Engineer: The target is a DUF3024 domain-containing protein from Paenibacillus.

Target sequence: MDDFTKKRIQKIMDHYTENAVPEHVKSQMKISYKIRGNHVTLIEERQAFQSDKWVQLPVAQFRMDEKVWKVYWQDSKGKWYYIDDIDPNEDFETQLKIVDEGHNGMFWG

Starting minibinder sequence: MNKYIREKFKQIIKEVLEQDQPESVKTYEDIYNFFAYYVLISPGANRGLGPVARTRLINEFFEENKDKIKNFESFKEALREYLKQ

Folding the sequences together gives this model.
Amino acid sequence: MDDFTKKRIQKIMDHYTENAVPEHVKSQMKISYKIRGNHVTLIEERQAFQSDKWVQLPVAQFRMDEKVWKVYWQDSKGKWYYIDDIDPNEDFETQLKIVDEGHNGMFWG
Amino acid sequence: MNKYIREKFKQIIKEVLEQDQPESVKTYEDIYNFFAYYVLISPGANRGLGPVARTRLINEFFEENKDKIKNFESFKEALREYLKQ
Repeated sequence: MDDFTKKRIQKIMDHYTENAVPEHVKSQMKISYKIRGNHVTLIEERQAFQSDKWVQLPVAQFRMDEKVWKVYWQDSKGKWYYIDDIDPNEDFETQLKIVDEGHNGMFWG
Repeated sequence: MNKYIREKFKQIIKEVLEQDQPESVKTYEDIYNFFAYYVLISPGANRGLGPVARTRLINEFFEENKDKIKNFESFKEALREYLKQ
């Protein structure tokens, strides 16, 4: 991923994660992301039950392929699968919105 | 708002309506924090909606009902009215 695209993705994801939840919730739950190469991984973090440890729960992964973003889902064994009923799209924010809105329950649960 | 999102929010509302008022919930701010906690944190919170969508729904609900919600009972009445939509 080129530097201009990476900076744009960082701006989008910084805004998304900073504004995802009200302030009083952030001590128990937060949203984070990681960028590695052409992959953007969206992560939900929650405090483990009766613990001060945080558990990271990968939600989705966006992969850039020839100027389009493809959306991947992670199974219970940690393997990423392409989601073929989410069309590839040049607009990263469109793909992020699809994931945030749940895609009929595929994400966040 | 699409039908999927509305139905998921209604499912959360139905569960909130089953709750007794916690002793710590007295003010309007307490009611907002209680509902936000339930929608975002509680075991039912992963109902197939992301946190930005859920936070928006919380805020829209309180904006639409700000003149009605004065205590926990009127908050529950506003939730019941939402279910009729």

Analyst: All structures and binding effects here are computed estimates, and none has been tested experimentally.

Engineer: Might the Asn2Tyr/Leu49Tyr variant be expected to bind more poorly than our baseline, the starting design?

Analyst: Yes, poorer binding is expected. In the baseline, binder Leu49 rests against target Glu101, which binder Asn2 only grazes. With both tyrosines, the binder has no reliable placement, so I can't single out either edit.

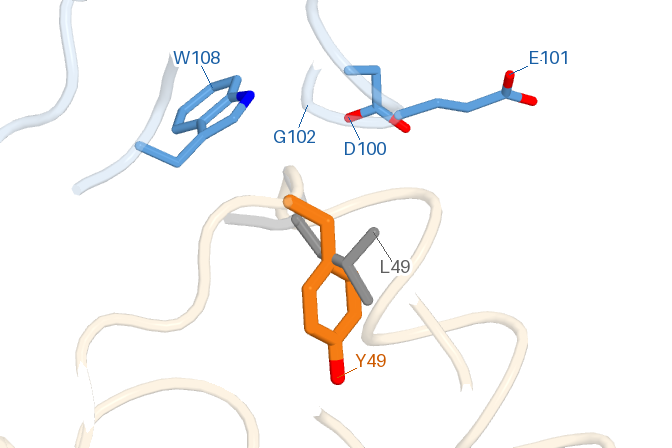
Leu49Tyr near target Asp100, Glu101, Gly102 and Trp108, with the old side chain gray, the new one orange and target residues blue. These views use one predicted model apiece and draw its polar contacts as dashes; the text counts only contacts that most of the models share.

Engineer: How does Ile41Gln/Pro51Tyr fare against the baseline?

Analyst: It is predicted to fare worse, with an uncertain pose. Binder Ile41 normally lies against target Val25, Gln28 and Met29, and binder Pro51 against target Ala20, Met29, Ile31 and Trp108. This largely nonpolar surface may dislike glutamine's polarity, tyrosine's bulk, or both.

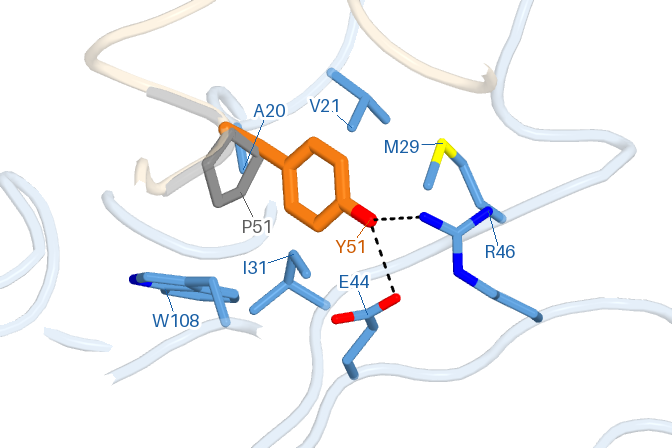
Pro51Tyr with target Ala20, Met29, Ile31 and Trp108.

Engineer: Would Asn46Gly be worth keeping for binding?

Analyst: Yes, predicted binding improves, and it becomes the baseline. Neither residue at this binder loop position makes lasting contact with the target, but nearby binder Gly48 gains a backbone hydrogen bond to the backbone of target Trp108. Glycine's flexibility may let the loop settle there.

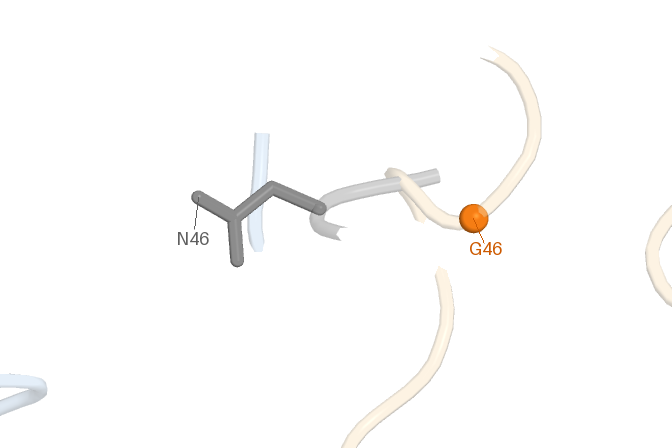
Asn46Gly, with the old binder laid onto the new pose and no target residue close enough to draw.

Engineer: Does Leu40Arg/Leu49Val leave the target bound more firmly?

Analyst: No, much less firmly in the prediction, and no credible complex emerges. Leu40, in the binder's second helix, normally covers target Pro22 and Val25. Putting a charge on that hydrophobic patch is plausibly costly, though shortening binder Leu49 beside target Glu101 could contribute.

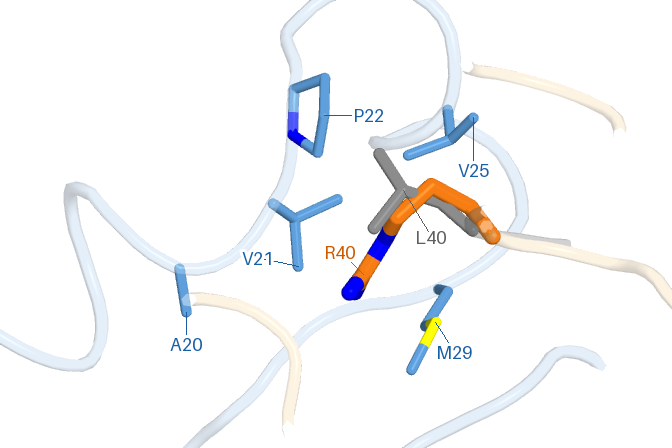
Leu40Arg with target Pro22, Val25 and Met29.

Engineer: Does Tyr37Gly help or hurt?

Analyst: It hurts predicted binding. Binder Tyr37 leans on target His24 and Gln28, whereas glycine hardly reaches His24. The bond between binder Gly48 and target Trp108 also disappears. Glycine likely costs both contact area and stability in the second helix.

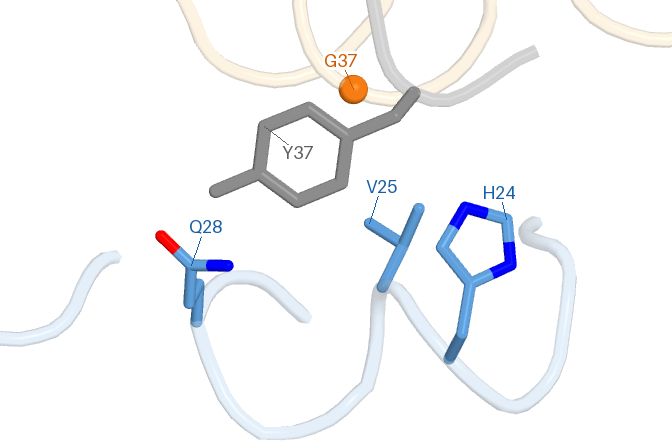
Tyr37Gly with target His24, Val25 and Gln28.

Engineer: Does Asn33His/Leu49Ser weaken or strengthen the association?

Analyst: Neither, as modelled, so the baseline stays. Binder His33 keeps asparagine's contact with target His24 and adds a hydrogen bond, while binder Ser49 only skims the target around Glu101. Binder Arg47 gains a salt bridge to target Glu44, but hydrogen bonds to target Gly105 and Trp108 go. Gains and losses may cancel.

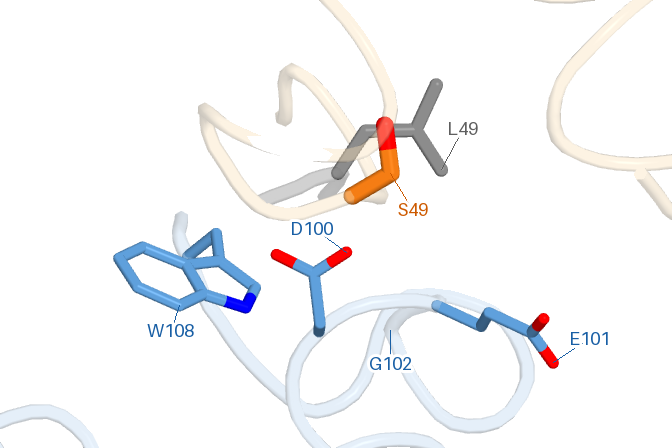
Leu49Ser with target Asp100, Glu101, Gly102 and Trp108.

Engineer: Might Ile5Phe/Ala53Met be expected to bind more poorly?

Analyst: Yes, it should bind more poorly. Binder Phe5 meets target Glu101 as isoleucine does, but Met53, in the binder's third helix, loses alanine's backbone hydrogen bond to target Asp100. The binder's Gly48 bond to target Trp108 goes too. Either larger side chain could be nudging the binder out of position.

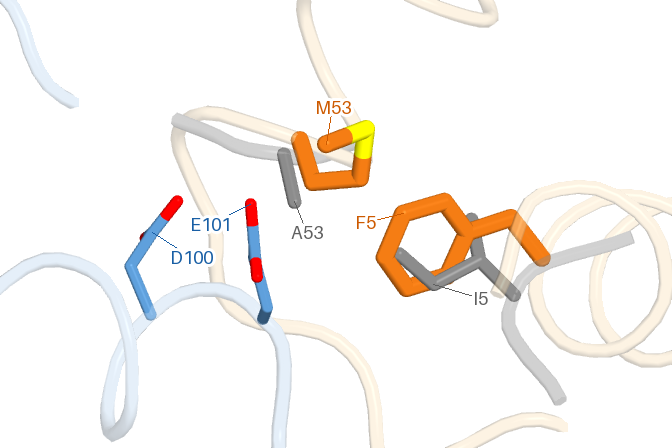
Ile5Phe/Ala53Met with target Asp100 and Glu101.

Engineer: How does Asn33Ser/Gly48Met compare with the baseline?

Analyst: It fares far worse in the prediction, with no dependable binding arrangement. Serine shortens the binder side chain that meets target His24, and methionine replaces the loop glycine bonded to target Trp108. The loop may need glycine's freedom, but this pair can't establish that.

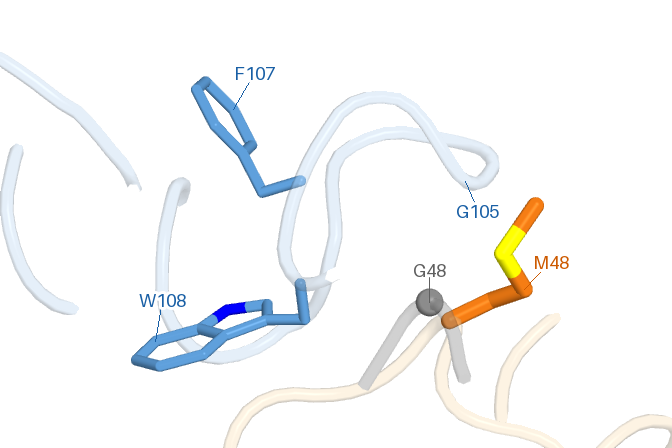
Gly48Met with target Gly105, Phe107 and Trp108.

Engineer: Would Pro51Asp/Arg54Ala be worth adopting?

Analyst: No, predicted binding declines sharply, and the pose becomes unreliable. Alanine removes the binder's positive charge near target Arg46, but aspartate puts a negative charge where proline nestles among target Ala20, Met29, Ile31 and Trp108. I suspect the cost of burying that charge, although the edits aren't separated.

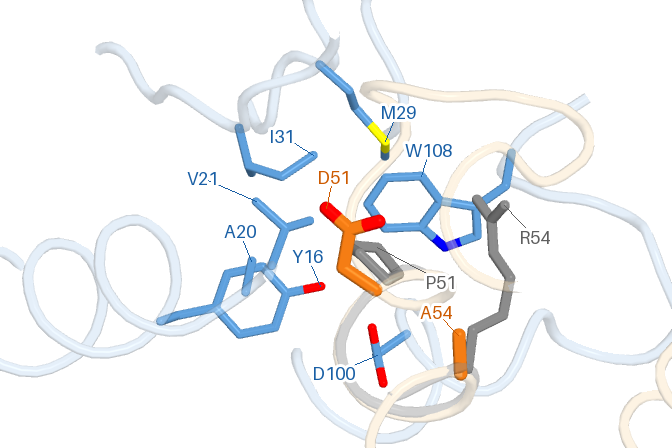
Pro51Asp/Arg54Ala laid onto the earlier design's pose, with target Ala20, Met29, Ile31 and Trp108.

Engineer: Is the target held more firmly with Arg47Phe/Arg54Asp?

Analyst: No, far less firmly by prediction, with no clear docking position. In the baseline, binder Arg47 lies against target Gly109, and binder Arg54 sits near target Arg46. Aspartate might seem a better neighbour for that target arginine, but the contacts don't explain which edit causes the decline.

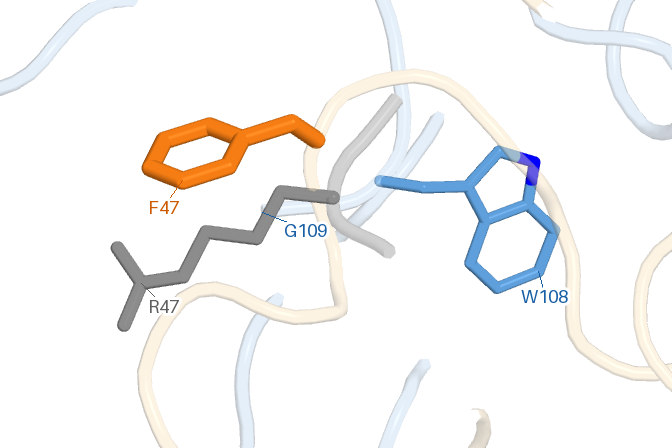
Arg47Phe with target Trp108 and Gly109.

Engineer: Does Gly48Gln help or hurt?

Analyst: It hurts in the model. Binder Gln48 reaches target Gly105 but gives up glycine's backbone bond to target Trp108, and binder Arg47 ends up near the like-charged target Arg46. Together with the methionine variant, this suggests that the loop fits best without a side chain here.

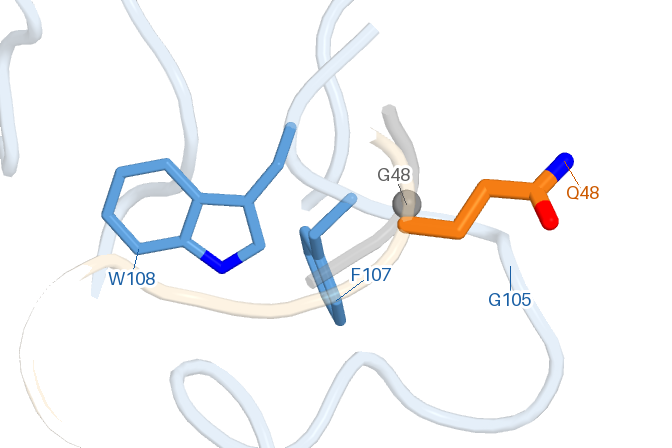
Gly48Gln with target Gly105, Phe107 and Trp108.

Engineer: Does Leu40Phe weaken or strengthen the association?

Analyst: It strengthens the predicted association greatly and becomes the baseline. Binder Phe40 keeps leucine's contacts with target Pro22 and Val25 and its backbone bond to target Arg46, and extends to target Met29. The ring probably fills this hydrophobic patch more completely.

Binder Arg47 also gains a salt bridge to target Glu44 and a hydrogen bond to the target's Trp108 backbone, despite nearing target Arg46. Binder Leu49, Pro51 and Val52 give up some packing.

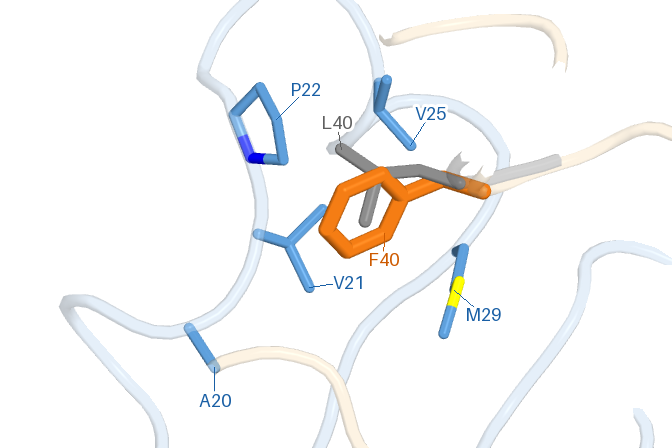
Leu40Phe with target Pro22, Val25 and Met29.

Engineer: Might Ile41Gly/Pro51Arg be expected to bind more poorly?

Analyst: Yes, much poorer binding is expected, and the binder's placement is unresolved. Glycine strips away the binder side chain covering target Val25 and Gln28. Arginine brings length and charge to proline's site among target Tyr16, Ala20, Ile31 and Trp108. Either could disrupt the nonpolar packing.

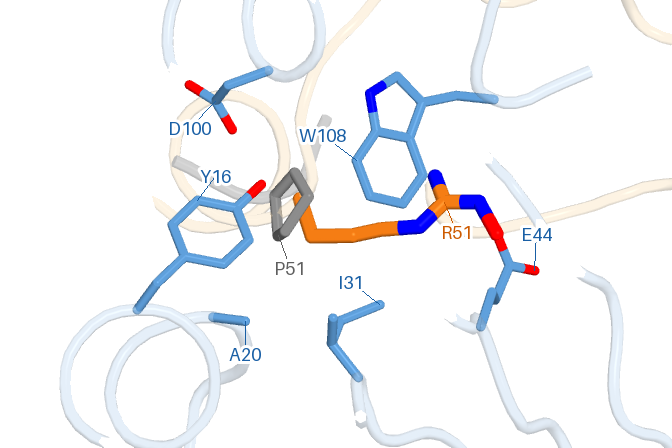
Pro51Arg with target Tyr16, Ala20, Ile31 and Trp108.

Engineer: How does Gly50Leu fare?

Analyst: Far worse, the prediction says, with no trustworthy pose. Gly50, just before the binder's third helix, hydrogen-bonds to target Asp100 backbone to backbone. Such a close approach probably needs glycine's small size or its unusual backbone angles.

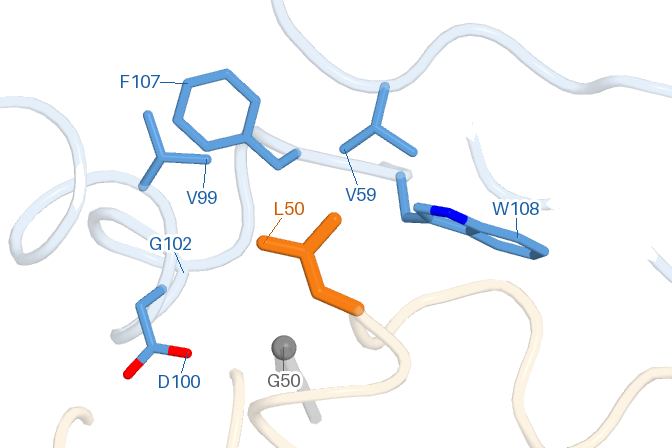
Gly50Leu with target Val99, Asp100, Phe107 and Trp108.

Engineer: Would Tyr37Leu/Arg54Glu be worth keeping?

Analyst: Not especially; predicted binding barely changes, so the baseline stays. Binder Leu37 trades tyrosine's contacts with target His24 and Gln28, including a hydrogen bond to Gln28, for packing against target Val25. Binder Glu54 removes the like-charge pairing with target Arg46 but finds no lasting partner. The edits may offset each other, or both may be tolerated.

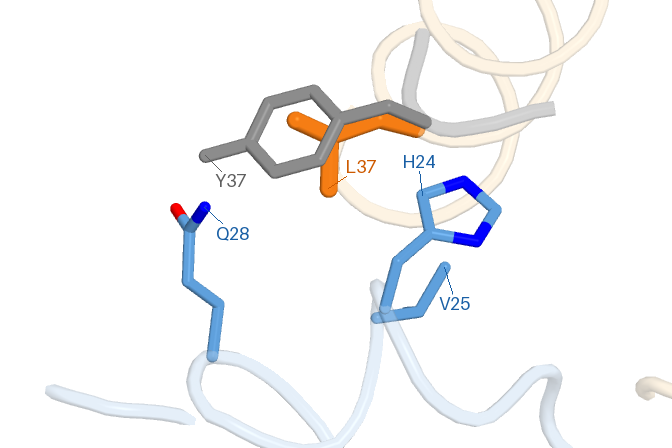
Tyr37Leu with target His24, Val25 and Gln28.

Engineer: Does Tyr4Ser/Gly50Arg leave the target bound more firmly?

Analyst: No, much less firmly as computed, and the complex is poorly defined. Tyr4, in the binder's first helix, lies against target Asn104 and Gly105 and hydrogen-bonds to the latter's backbone, which serine is probably too short to do. Still, the Gly50Leu result suggests that losing the glycine beside target Asp100 could be enough.

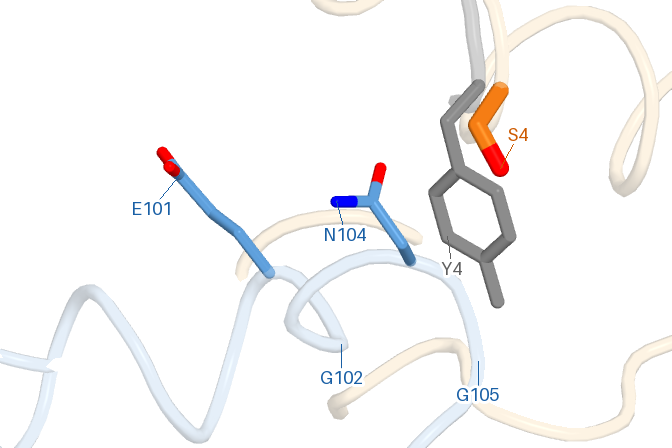
Tyr4Ser laid onto the earlier design's pose, with target Glu101, Asn104 and Gly105.

Engineer: Does Leu49Phe help or hurt?

Analyst: Neither, in the prediction, and it isn't kept. Binder Leu49 now only brushes target Asp100, Glu101 and Trp108, and phenylalanine adds just glancing contact with target Gly102 and Phe107. Target Glu44 switches its salt bridge from binder Arg47 to binder Arg54. The extra bulk seems to find nothing to fill.

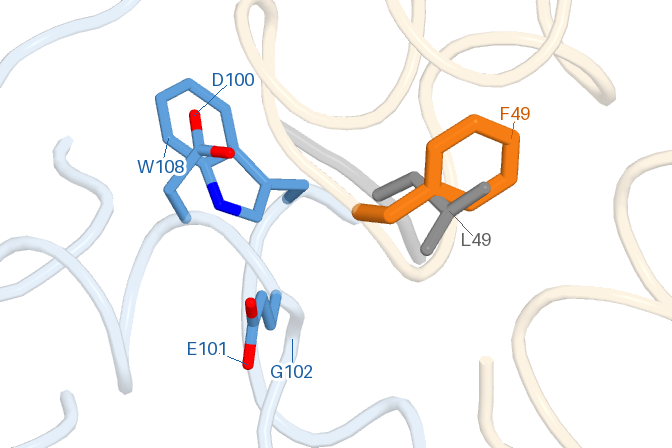
Leu49Phe with target Asp100, Glu101, Gly102 and Trp108.

Engineer: Does Pro51Val weaken or strengthen the association?

Analyst: It weakens it in the model. Binder Val51 still meets target Tyr16, Ala20 and Ile31, and its backbone NH, which proline lacks, can bond to target Asp100. But it loses target Trp108, and binder Arg47 loses its links to target Glu44 and Trp108. Proline's shape and rigidity seem to matter beyond its nonpolar character.

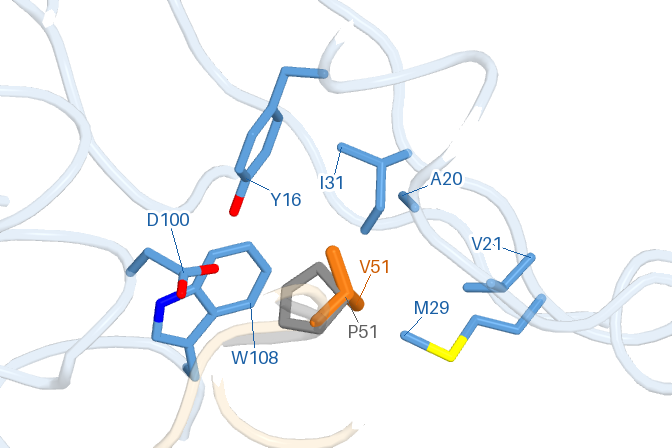
Pro51Val with target Tyr16, Ala20, Ile31, Asp100 and Trp108.

Engineer: Might Asp30Glu/Arg54Lys be expected to bind more poorly?

Analyst: No, it should bind better, and it becomes the baseline. Binder position 30 has no persistent target contact with either residue, and binder Lys54 remains a positive charge near target Arg46. The contacts don't explain the gain, and neither edit can be credited alone.

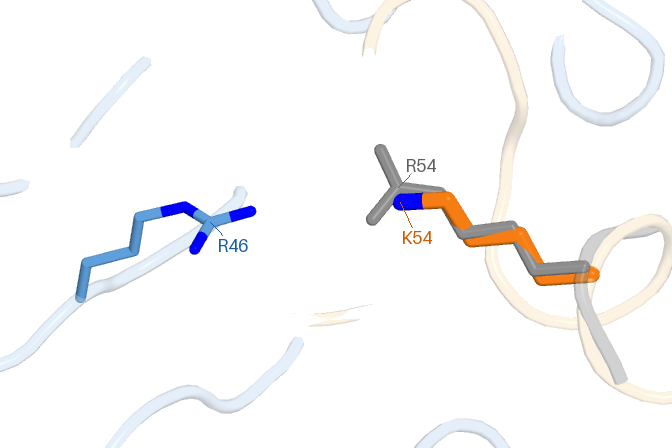
Arg54Lys with target Arg46.

Engineer: Which design is best overall?

Analyst: The one carrying Asp30Glu/Leu40Phe/Asn46Gly/Arg54Lys. It is predicted to bind far better than the start, with a confidently modelled interface.

Final sequence: MNKYIREKFKQIIKEVLEQDQPESVKTYEEIYNFFAYYVFISPGAGRGLGPVAKTRLINEFFEENKDKIKNFESFKEALREYLKQ

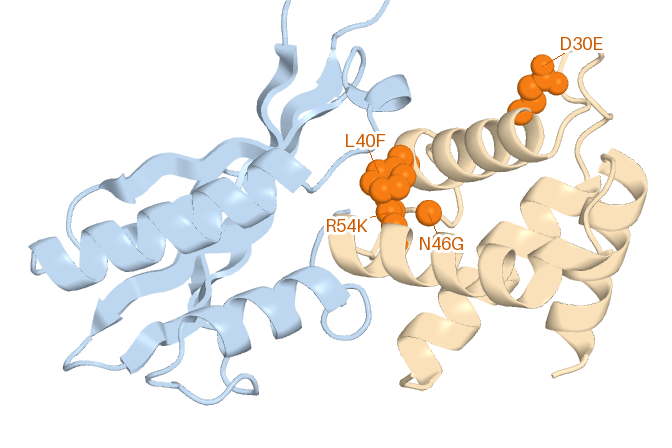
The final complex, with the target pale blue, the binder pale orange and side chains that differ from the start as orange spheres.

Engineer: What does this target want from a binder?

Analyst: The predictions favor nonpolar packing beside close backbone contact. Binder Phe40 covers target Pro22, Val25 and Met29, with binder Ile41 alongside, and binder Pro51 fits among target Tyr16, Ala20, Ile31 and Trp108. Variants with charged or polar residues at those binder positions fare worse, though always with a second edit, and even valine falls short of proline.

They also favor glycine in the binder loop: at 46, apparently for flexibility, and at 48 and 50, which bond to the backbones of target Trp108 and Asp100. The backbone of binder Val52 and Ala53 also bonds to target Asp100, so added bulk along this stretch is best avoided, except at the more tolerant position 49.

At the edges, the favored design keeps binder Tyr4 against target Asn104 and Gly105, and a substantial side chain at binder position 37, near target His24 and Gln28. Binder position 54 carries lysine, and the predictions show no clear reward for reversing that charge.